A two-helix minibinder against a BD-FAE-like domain-containing protein

The target is a BD-FAE-like domain-containing protein from bacteria, and the sequence used may be a single domain of it.

Target sequence: MMRNLLAVMLMLVAFPSGDSAAPQQPATPAAATARPRLPAVIRKADVIYGRVQGSALLADLAYTETQGLKPAIVYVFGGRWRAGSRLDNQGNWERLARWAEAGFFTMTVDHRLVEGSPAPAPYQDSLCAIRWLHAHAAEYGVDEGQIYIIGNSSGGHIAALTAILGDNIDAYPRTGGWEKARSDVRAGIAVAAPYDLNTLSWGNLWTPLAGDIQAARRQASPMFQIAATSKPLLVIHSDDDQSVPIQQALDMVRTLSAARIPHKFVHYKDRGHMGLTEEVLQEARAFIAQSGKGSN

Starting binder: MTKKEQRAAMEKELEGLFDQFMSYVEKARTEQANSESSADAKHNARNVLSHFIGIFVDWDKVDAEVEAEEAAQ

Predicted structure:
Amino acid sequence: MMRNLLAVMLMLVAFPSGDSAAPQQPATPAAATARPRLPAVIRKADVIYGRVQGSALLADLAYTETQGLKPAIVYVFGGRWRAGSRLDNQGNWERLARWAEAGFFTMTVDHRLVEGSPAPAPYQDSLCAIRWLHAHAAEYGVDEGQIYIIGNSSGGHIAALTAILGDNIDAYPRTGGWEKARSDVRAGIAVAAPYDLNTLSWGNLWTPLAGDIQAARRQASPMFQIAATSKPLLVIHSDDDQSVPIQQALDMVRTLSAARIPHKFVHYKDRGHMGLTEEVLQEARAFIAQSGKGSN
Amino acid sequence: MTKKEQRAAMEKELEGLFDQFMSYVEKARTEQANSESSADAKHNARNVLSHFIGIFVDWDKVDAEVEAEEAAQ
């Protein structure tokens, strides 16, 4: 039965390619120097943020030149730590990158994938990208006190773990480079994320090279890493998520509340397993605006 | 958790993802063609499929193990 479901899905997902272009109006060319323009968005592809065993770890950037320091947001893709890329091919990065027009430095990052690279490699690489950003903050006009991390699914797990570890953010050895740079974020935004890997049906993909597997998954579970120094977290989840049960978010929010960690819960009924939809990004923008007022 | 129990849990998850995928396909077909809403629904359908494939790879391994255990009885 499962093989037949996959075959049906592969047949139906092939939407006509011309169908997606017509209602999106092409960007109007700027009138040739006849009027003031908004700052042009600068895009950089294939930026090396780190190296592990001689292999490059890549990021793509989108930002504008500004007179003042910019907030920054780093996107980590979903795919159960085993699949996906910084390009994400679901449009999550494309939607987030539009924040460059609003004055954000935006960044999407690869990480090494499990099975080929045992846990905790996906987290270590994502943290290396944060260190790269801190080390280059002056070059890009980034406010190091206003760096945010966002992800969906397994990328949401990484975003939550980064924020929640707080002063214990180096619980894992630094890899990939920039080892003397800061690794902190101002807050995390976790979309459709797991928080307790030992109760997640696919949490077994988080497998270290050696040691007690359940203990390693507990250590990587944001729910059990909450401390007084944890950073604020936005939790976004839908009741009908069939990949990450809503109970993951409910338990995390209860635990954050009991520990008095600043957080917000955006709770949907029927959005399924969510990515970075327009409504999600609106909630993320509002949360960042609130968090930025503290500037710490 | 037994291999049979793991397989059953994965199958429930896969069936839920299939239903979610079908819902997004229906939304994409009923929204105004080439609208932002239709493009969003198509994007979400592809995201669900990507997740389904990830679980399916694991299910395929567990299914083979269960079938081997049953054949050995």
């Amino acid at each position: 039965m499962m093989r037949n479901l996959l075959a049906v899905m592969l047949m139906l997902v092939a939407f006509p390619s011309g169908d997606s272009a017509a209602p999106q109006q092409p960007a109007t060319p700027a009138a040739a120097t006849a009027r003031p323009r908004l700052p042009a968005v600068i895009r950089k592809a294939d930026v090396i943020y780190g190296r592990v065993q001689g292999s490059a770890l890549l990021a793509d950037l989108a930002y504008t030149e500004t007179q003042g320091l910019k907030p920054a947001i780093v996107y980590v893709f979903g795919g159960r730590w085993r699949a996906g890329s910084r390009l994400d091919n679901q449009g999550n990065w494309e939607r987030l990158a539009r924040w460059a027009e609003a004055g954000f430095f935006t960044m999407t990052v690869d990480h090494r994938l499990v099975e080929g690279s045992p846990a905790p490699a996906p987290y270590q690489d994502s943290l290396c990208a944060i260190r790269w950003l801190h080390a280059h903050a002056a070059e890009y006009g980034v406010d190091e006190g206003q760096i945010y991390i966002i992800g969906n699914s397994s990328g949401g797990h990484i975003a939550a773990l980064t924020a929640i570890l707080g002063d214990n953010i180096d619980a894992y050895p630094r890899t990939g480079g920039w080892e003397k740079a800061r690794s902190d974020v101002r807050a995390g935004i976790a979309v459709a994320a797991p928080y307790d890997l030992n109760t997640l049906s696919w949490g077994n993909l988080w497998t270290p090279l050696a040691g007690d597997i359940q203990a390693a998954r507990r250590q990587a579970s944001p729910m059990f890493q909450i401390a007084a120094t944890s950073k604020p977290l936005l939790v976004i989840h839908s009741d009908d998520d069939q990949s990450v049960p809503i109970q993951q978010a409910l338990d995390m929010v209860r635990t954050l509340s009991a520990a008095r960690i600043p957080h917000k819960f955006v709770h949907y009924k029927d959005r399924g397993h969510m990515g970075l939809t327009e409504e999600v990004l609106q909630e993320a923008r509002a949360f960042i605006a609130q968090s930025g007022k503290g500037s710490n | 958790m037994t291999k049979k129990e793991q397989r059953a849990a994965m199958e429930k998850e896969l069936e839920g993802l299939f239903d979610q995928f079908m819902s997004y396909v229906e939304k994409a077909r009923t929204e105004q063609a080439n609208s932002e809403s239709s493009a969003d629904a198509k994007h979400n359908a592809r995201n669900v499929l990507s997740h389904f494939i990830g679980i399916f790879v694991d299910w395929d391994k567990v299914d083979a193990e269960v079938e081997a255990e049953e054949a050995a009885q």

Every structure and every binding effect described here was computed, and none was measured.

The first variant was made from the starting design, which served as the template, and carried the changes L14K, D40N and S50P. It is predicted to bind worse, so the template was kept. L14 lies in the binder's first helix, and D40 and S50 lie in its second. The model could not place either version reliably on the target, so contacts do not explain the result. Proline fits poorly inside a helix, and S50P may have disturbed the fold, but the three changes were not separated.

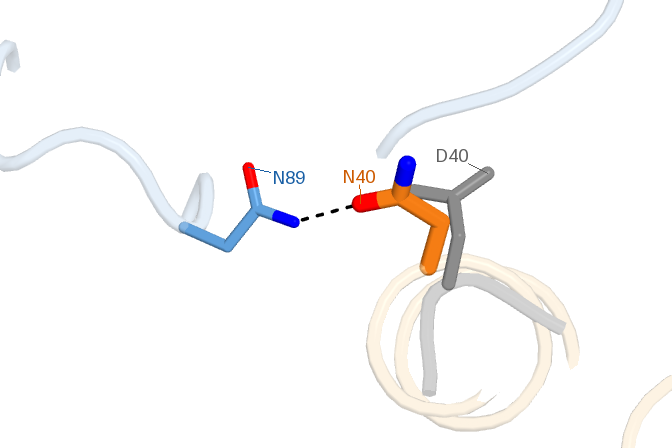
Close-up of D40N, with the old side chain in gray, the new one in orange and target residue N89 in blue, the old binder being laid onto the new pose. Each close-up shows one of several predicted models, with close polar atoms joined by dashes; only those that persist from model to model count as bonds in the text.

The next variant, from the same template, combined F18L and Q20H in the first helix with N34H in the loop between the helices. Predicted binding was again weaker, and the changes were dropped. There was still no trustworthy placement before or after, so the loss cannot be traced to particular contacts. F18L did replace an aromatic ring with a smaller greasy side chain, which may have cost some packing.

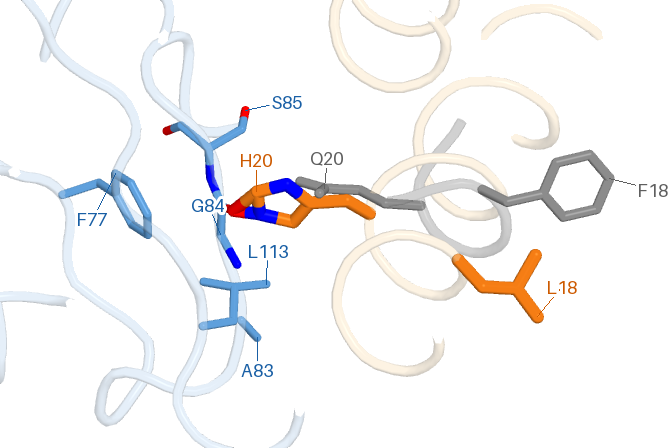
Close-up of F18L and Q20H, with target residues F77, A83, G84, S85 and L113 drawn and the old binder laid onto the new pose.

A28V in the first helix and I53T in the second were then tried together on the unchanged starting design. Computed binding went down, and neither change was kept. Here too the model gave no dependable position on the target. I53T put a polar hydroxyl where a purely greasy side chain had been, which could weaken packing between the binder's own helices, though this is only a guess.

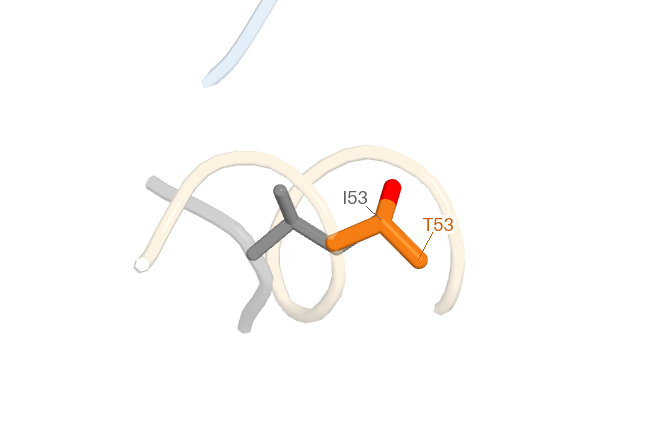
Close-up of I53T, with the old binder laid onto the new pose and no target residue near enough to be drawn.

The following variant brought in Y24Q in the first helix and K42Q and H51E in the second. By the model it is far more likely to bind, and it became the new template. The starting design had no reliable placement to compare with, but this variant had one. The side chain of Q24 hydrogen-bonded to the backbone of the target's D270 and rested against R271. E51 formed a salt bridge with the target's R80, hydrogen-bonded to S243 and lay against H273. Q42 made no lasting contact. The negative charge of E51 opposite the positive R80 is a likely contributor, although the three changes arrived together.

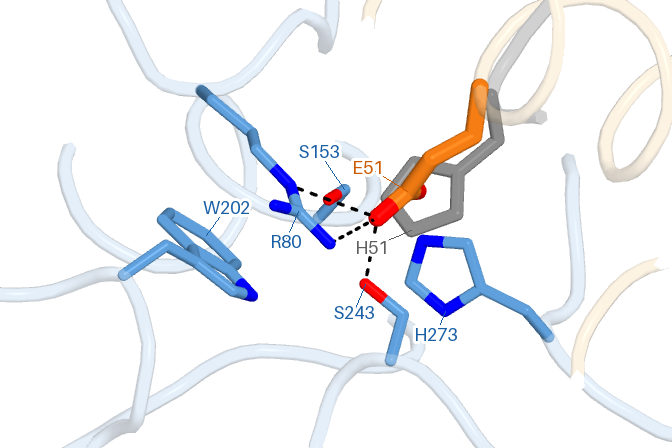
Close-up of H51E, with target residues R80, S153, W202, S243 and H273 drawn.

On this new template, E15D was combined with Q42N and S50V. The modelled interaction got weaker, and the template stayed as it was. E15, in the first helix, had lain against the target's M1 and M2, whereas D15 made only slight contact with M2 and L5. In the second helix, residue 42 touched nothing steadily in either form, and residue 50 rested on the target's Q90 both before and after. The binder's N47 gained contact with Q90 as well. Aspartate is one carbon shorter than glutamate, so lost reach at position 15 may explain part of the drop.

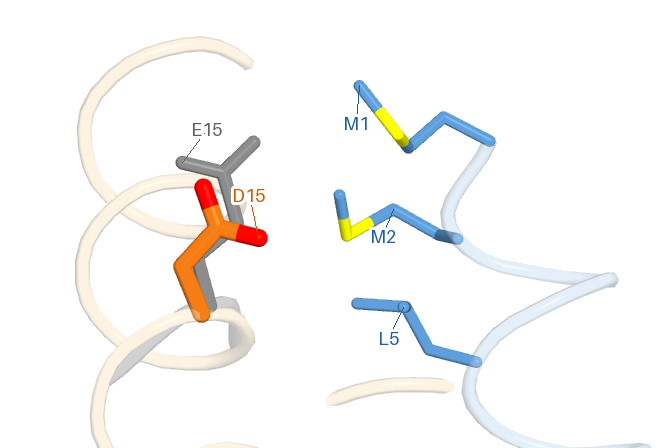
Close-up of E15D, with target residues M1, M2 and L5 drawn.

R29V, V48T and E51Q came next. This variant is predicted to bind far worse, and it was set aside. In the template, R29 in the first helix only grazed the target's L12, and V48 in the second only grazed H273. E51 did much more, with its salt bridge to R80, its hydrogen bond to S243 and its contact with H273. With all three changed, the model no longer found a reliable placement. Glutamine is close to glutamate in size but has no charge, so losing the salt bridge to R80 is a plausible cause.

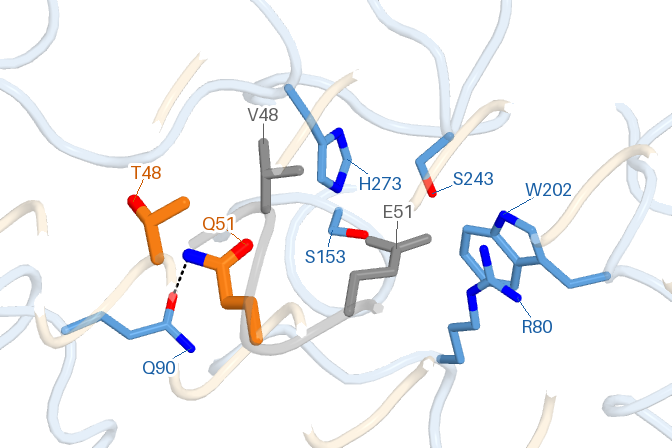
Close-up of V48T and E51Q, with target residues R80, Q90, S153, W202, S243 and H273 drawn.

A39L and N47S, both in the second helix, were then introduced into the same template. Predicted binding was essentially unchanged, and the pair was not carried forward. A39 had brushed the target's R95, while the larger L39 settled against P23. N47 had hydrogen-bonded to the target's N92, and S47 hydrogen-bonded to the backbone of H273 instead. Elsewhere, the binder's Q20 gained a hydrogen bond to the backbone of Q242, and its H43 lost contact with L276. The gains and losses may simply have offset one another.

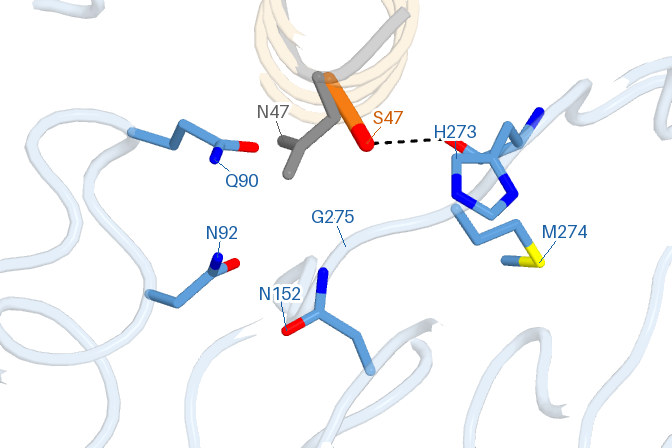
Close-up of N47S, with target residues Q90, N92, N152, H273, M274 and G275 drawn.

The variant after that paired Q20N in the first helix with E67K near the end of the second. Computed binding went up, and both changes entered the template. Q20 had hydrogen-bonded to the backbones of the target's D240 and H273 while resting on Q242 and G272. N20 kept the bond to D240, exchanged the one to H273 for one to Q242, and lay on the same two residues. K67 came near the target's R3, which has the same charge and should repel it slightly. The binder's L17 gained contact with S243, and its N44 lost a hydrogen bond to the backbone of R271. The shorter amide of N20 may suit this polar loop better, but the pair was not separated.

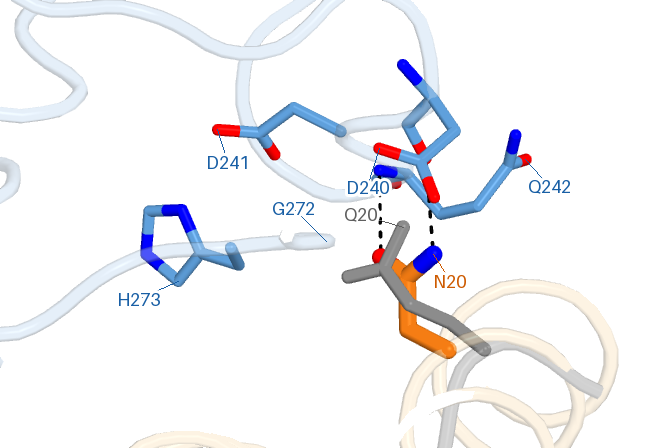
Close-up of Q20N, with target residues D240, D241, Q242, G272 and H273 drawn.

N20F and L49I were next placed on the updated template. The result is far less likely to bind, by the model, and neither change was retained. N20 had been hydrogen-bonded to the backbones of D240 and Q242, and L49, in the second helix, had packed against the target's greasy M9, L10 and V13. No reliable placement remained afterwards. Phenylalanine's side chain cannot form the hydrogen bonds that asparagine made, which is a reasonable explanation, though the reshaped side chain at 49 may also have mattered.

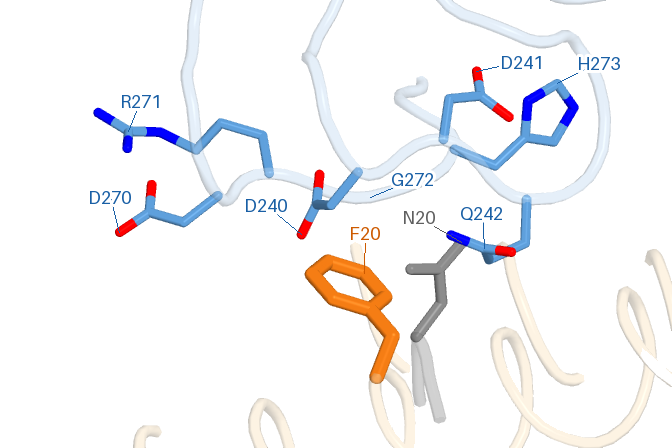
Close-up of N20F, with target residues D240, D241, Q242, D270, R271, G272 and H273 drawn.

Three second-helix changes followed: N47S, G54W and K67D. Predicted binding was far weaker, and the template did not change. S47 exchanged contact with Q90 and a hydrogen bond to N92 for a hydrogen bond to the backbone of H273. G54 had barely met the target's R82, whereas W54 pressed on R80 and A83. D67 removed the like charge near R3 but made no steady contact of its own. The binder as a whole shifted: E51 gained contact with H273, while E11, L14 and E15 of the first helix all came away from the target's M2. The bulk of tryptophan may have forced this shift.

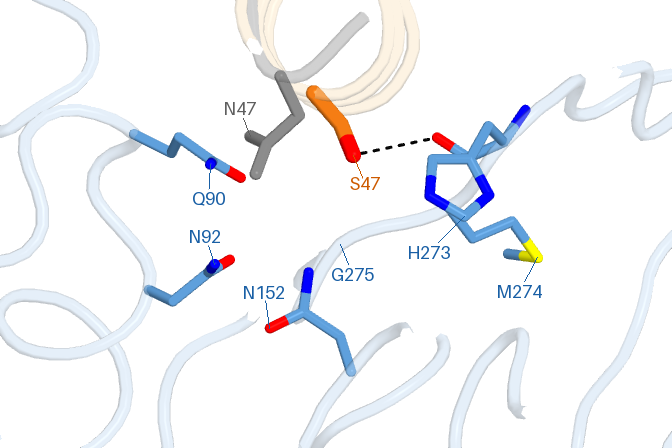
Close-up of N47S, with target residues Q90, N92, N152, H273, M274 and G275 drawn.

N47S was then tried again, this time with V48I and G54L. This variant is predicted to bind better, and it became the template. S47 now had only light contact with Q90, H273, M274 and G275, and the hydrogen bond to N92 was gone. I48 lay against H273, as V48 had. L54 packed on the target's G79 and R80, where glycine had offered almost nothing. The binder's K27 also gained a hydrogen bond to the backbone of D270, and E51 packed on S243 and H273 but lost a hydrogen bond to H273. A medium-sized greasy side chain at 54 may fill space that tryptophan overfilled, although the two variants differed at other positions too.

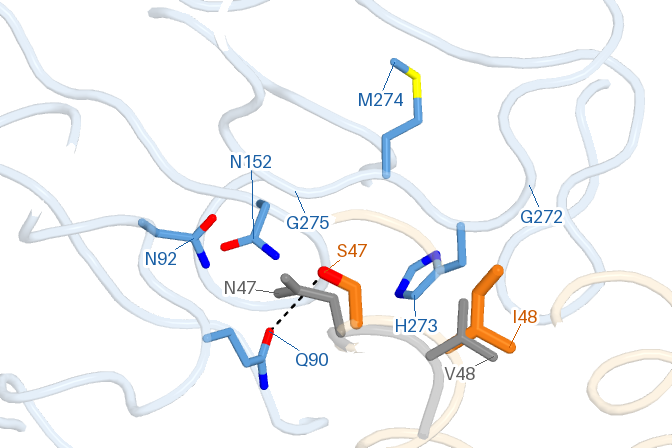
Close-up of N47S and V48I, with target residues Q90, N92, N152, G272, H273, M274 and G275 drawn.

F21R, Q24L and R46G were the next changes. The modelled interaction became far weaker, and all three were discarded. F21 had sat in the first helix against the target's M9, L12 and V13. Q24 had held the backbone of D270 and rested on R271, while R46, in the second helix, only skimmed Q90. The variant had no reliable placement. An arginine at 21 would bring a charge to a greasy patch, and this probably contributed, as may the loss of Q24's hydrogen bond.

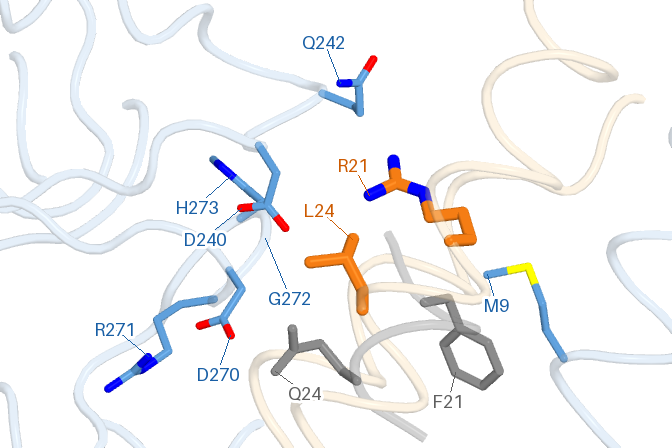
Close-up of F21R and Q24L, with the variant laid onto the earlier design's pose and target residues M9, D240, Q242, D270, R271, G272 and H273 drawn.

Another variant of the same template carried R29M, E36V and E51K. It is predicted to bind far worse and was not adopted. R29 had made only slight contact with the target's L12 and F15. E36, at the start of the second helix, had lain against E278 despite their matching charges. E51 had held R80 and S243 and packed on H273. None of these contacts could be placed with confidence afterwards. Lysine at 51 would set a positive charge facing the positive R80, and that repulsion is a likely reason.

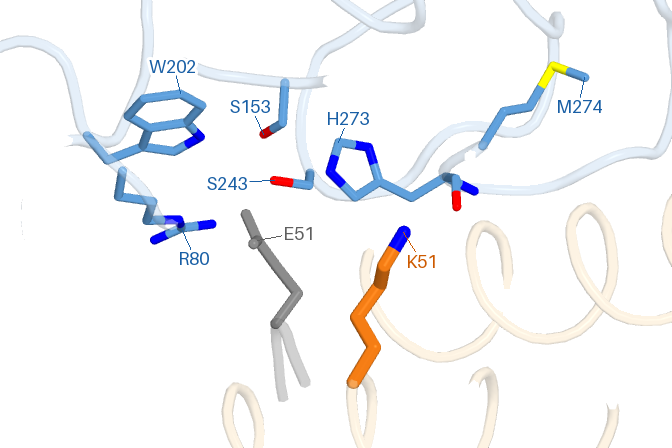
Close-up of E51K, with the variant laid onto the earlier design's pose and target residues R80, S153, W202, S243, H273 and M274 drawn.

E13P, F18H and F52I were tested together next. Computed binding went down sharply, and the template was left alone. E13 had formed a salt bridge with the target's R80, whereas P13 only touched Q242. F18 had covered L5, V8 and M9, and F52 had covered L5, L6 and M9; H18 and I52 each kept only M9. S47 gained a hydrogen bond to the backbone of H273, but E15 lost M2, L49 lost V13 and I55 lost R80. The likeliest reading is that the target's greasy helix was less well covered, with the lost salt bridge adding to the damage.

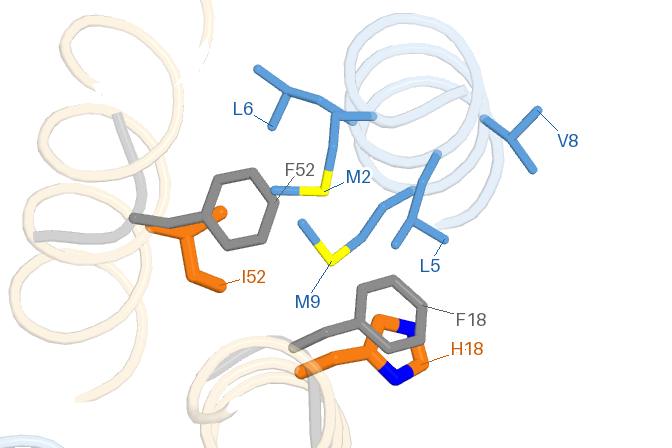
Close-up of F18H and F52I, with target residues M2, L5, L6, V8 and M9 drawn.

M22W in the first helix was then joined with D40T in the second. By the model this variant is far less likely to bind, and the template again stood. Residue 22 packed on the target's L12 in both forms. D40 had formed a salt bridge with R95, hydrogen-bonded to the backbones of E278 and E279, and packed on T277 and E278; T40 kept only T277. N20 also lost its hydrogen bond to Q242, and H43 its contact with G91, while K27 gained contact with D270 and E36 no longer sat close to the like charge of E278. Threonine has no charge to pair with R95, which probably accounts for much of the loss.

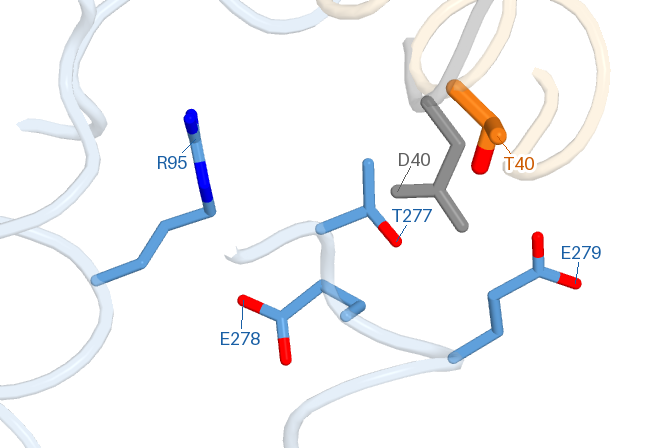
Close-up of D40T, with target residues R95, T277, E278 and E279 drawn.

The best design overall was therefore the variant with N47S, V48I and G54L, which also carried the earlier changes Q20N, Y24Q, K42Q, H51E and E67K. It is predicted to bind far better than the starting design.

Final binder: MTKKEQRAAMEKELEGLFDNFMSQVEKARTEQANSESSADAQHNARSILSEFILIFVDWDKVDAEVKAEEAAQ

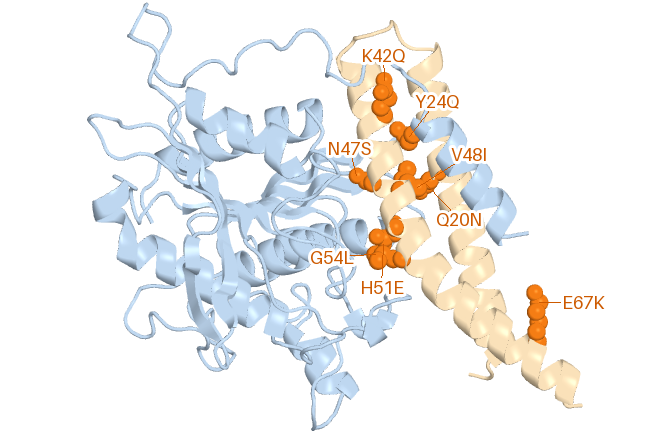
The whole final complex, with the target in pale blue, the binder in pale orange and the side chains that differ from the start shown as orange spheres.

The predictions favor a binder that lays a greasy face along the target's first helix, from M2 to V13. F18, F21, L49 and F52 carry that contact, with F56 and W59 extending it over M2 and R3. These positions call for large greasy side chains, preferably aromatic at 18, 21 and 52. Histidine at 18, arginine at 21 and isoleucine at 49 or 52 all appeared in variants that fared far worse, though never alone.

Around that face, the target wants charges that match its own. Its R80 favors glutamate at 51, since both glutamine and lysine there accompanied a severe loss, and E13 supports the same contact. Its R95 favors aspartate at 40. At the polar loops around D240 to Q242 and D270 to R271, small or medium amides suit best, with asparagine at 20 and glutamine at 24 reaching the backbone. Greasy replacements at those two positions coincided with the loss of any reliable placement.

Position 54 appears to favor leucine over glycine or tryptophan, and position 47 tolerates serine. Both lessons are tentative, because other changes came with them. The main things to avoid are positive charge facing R80, charge or polarity against the greasy helix, and excess bulk at 54.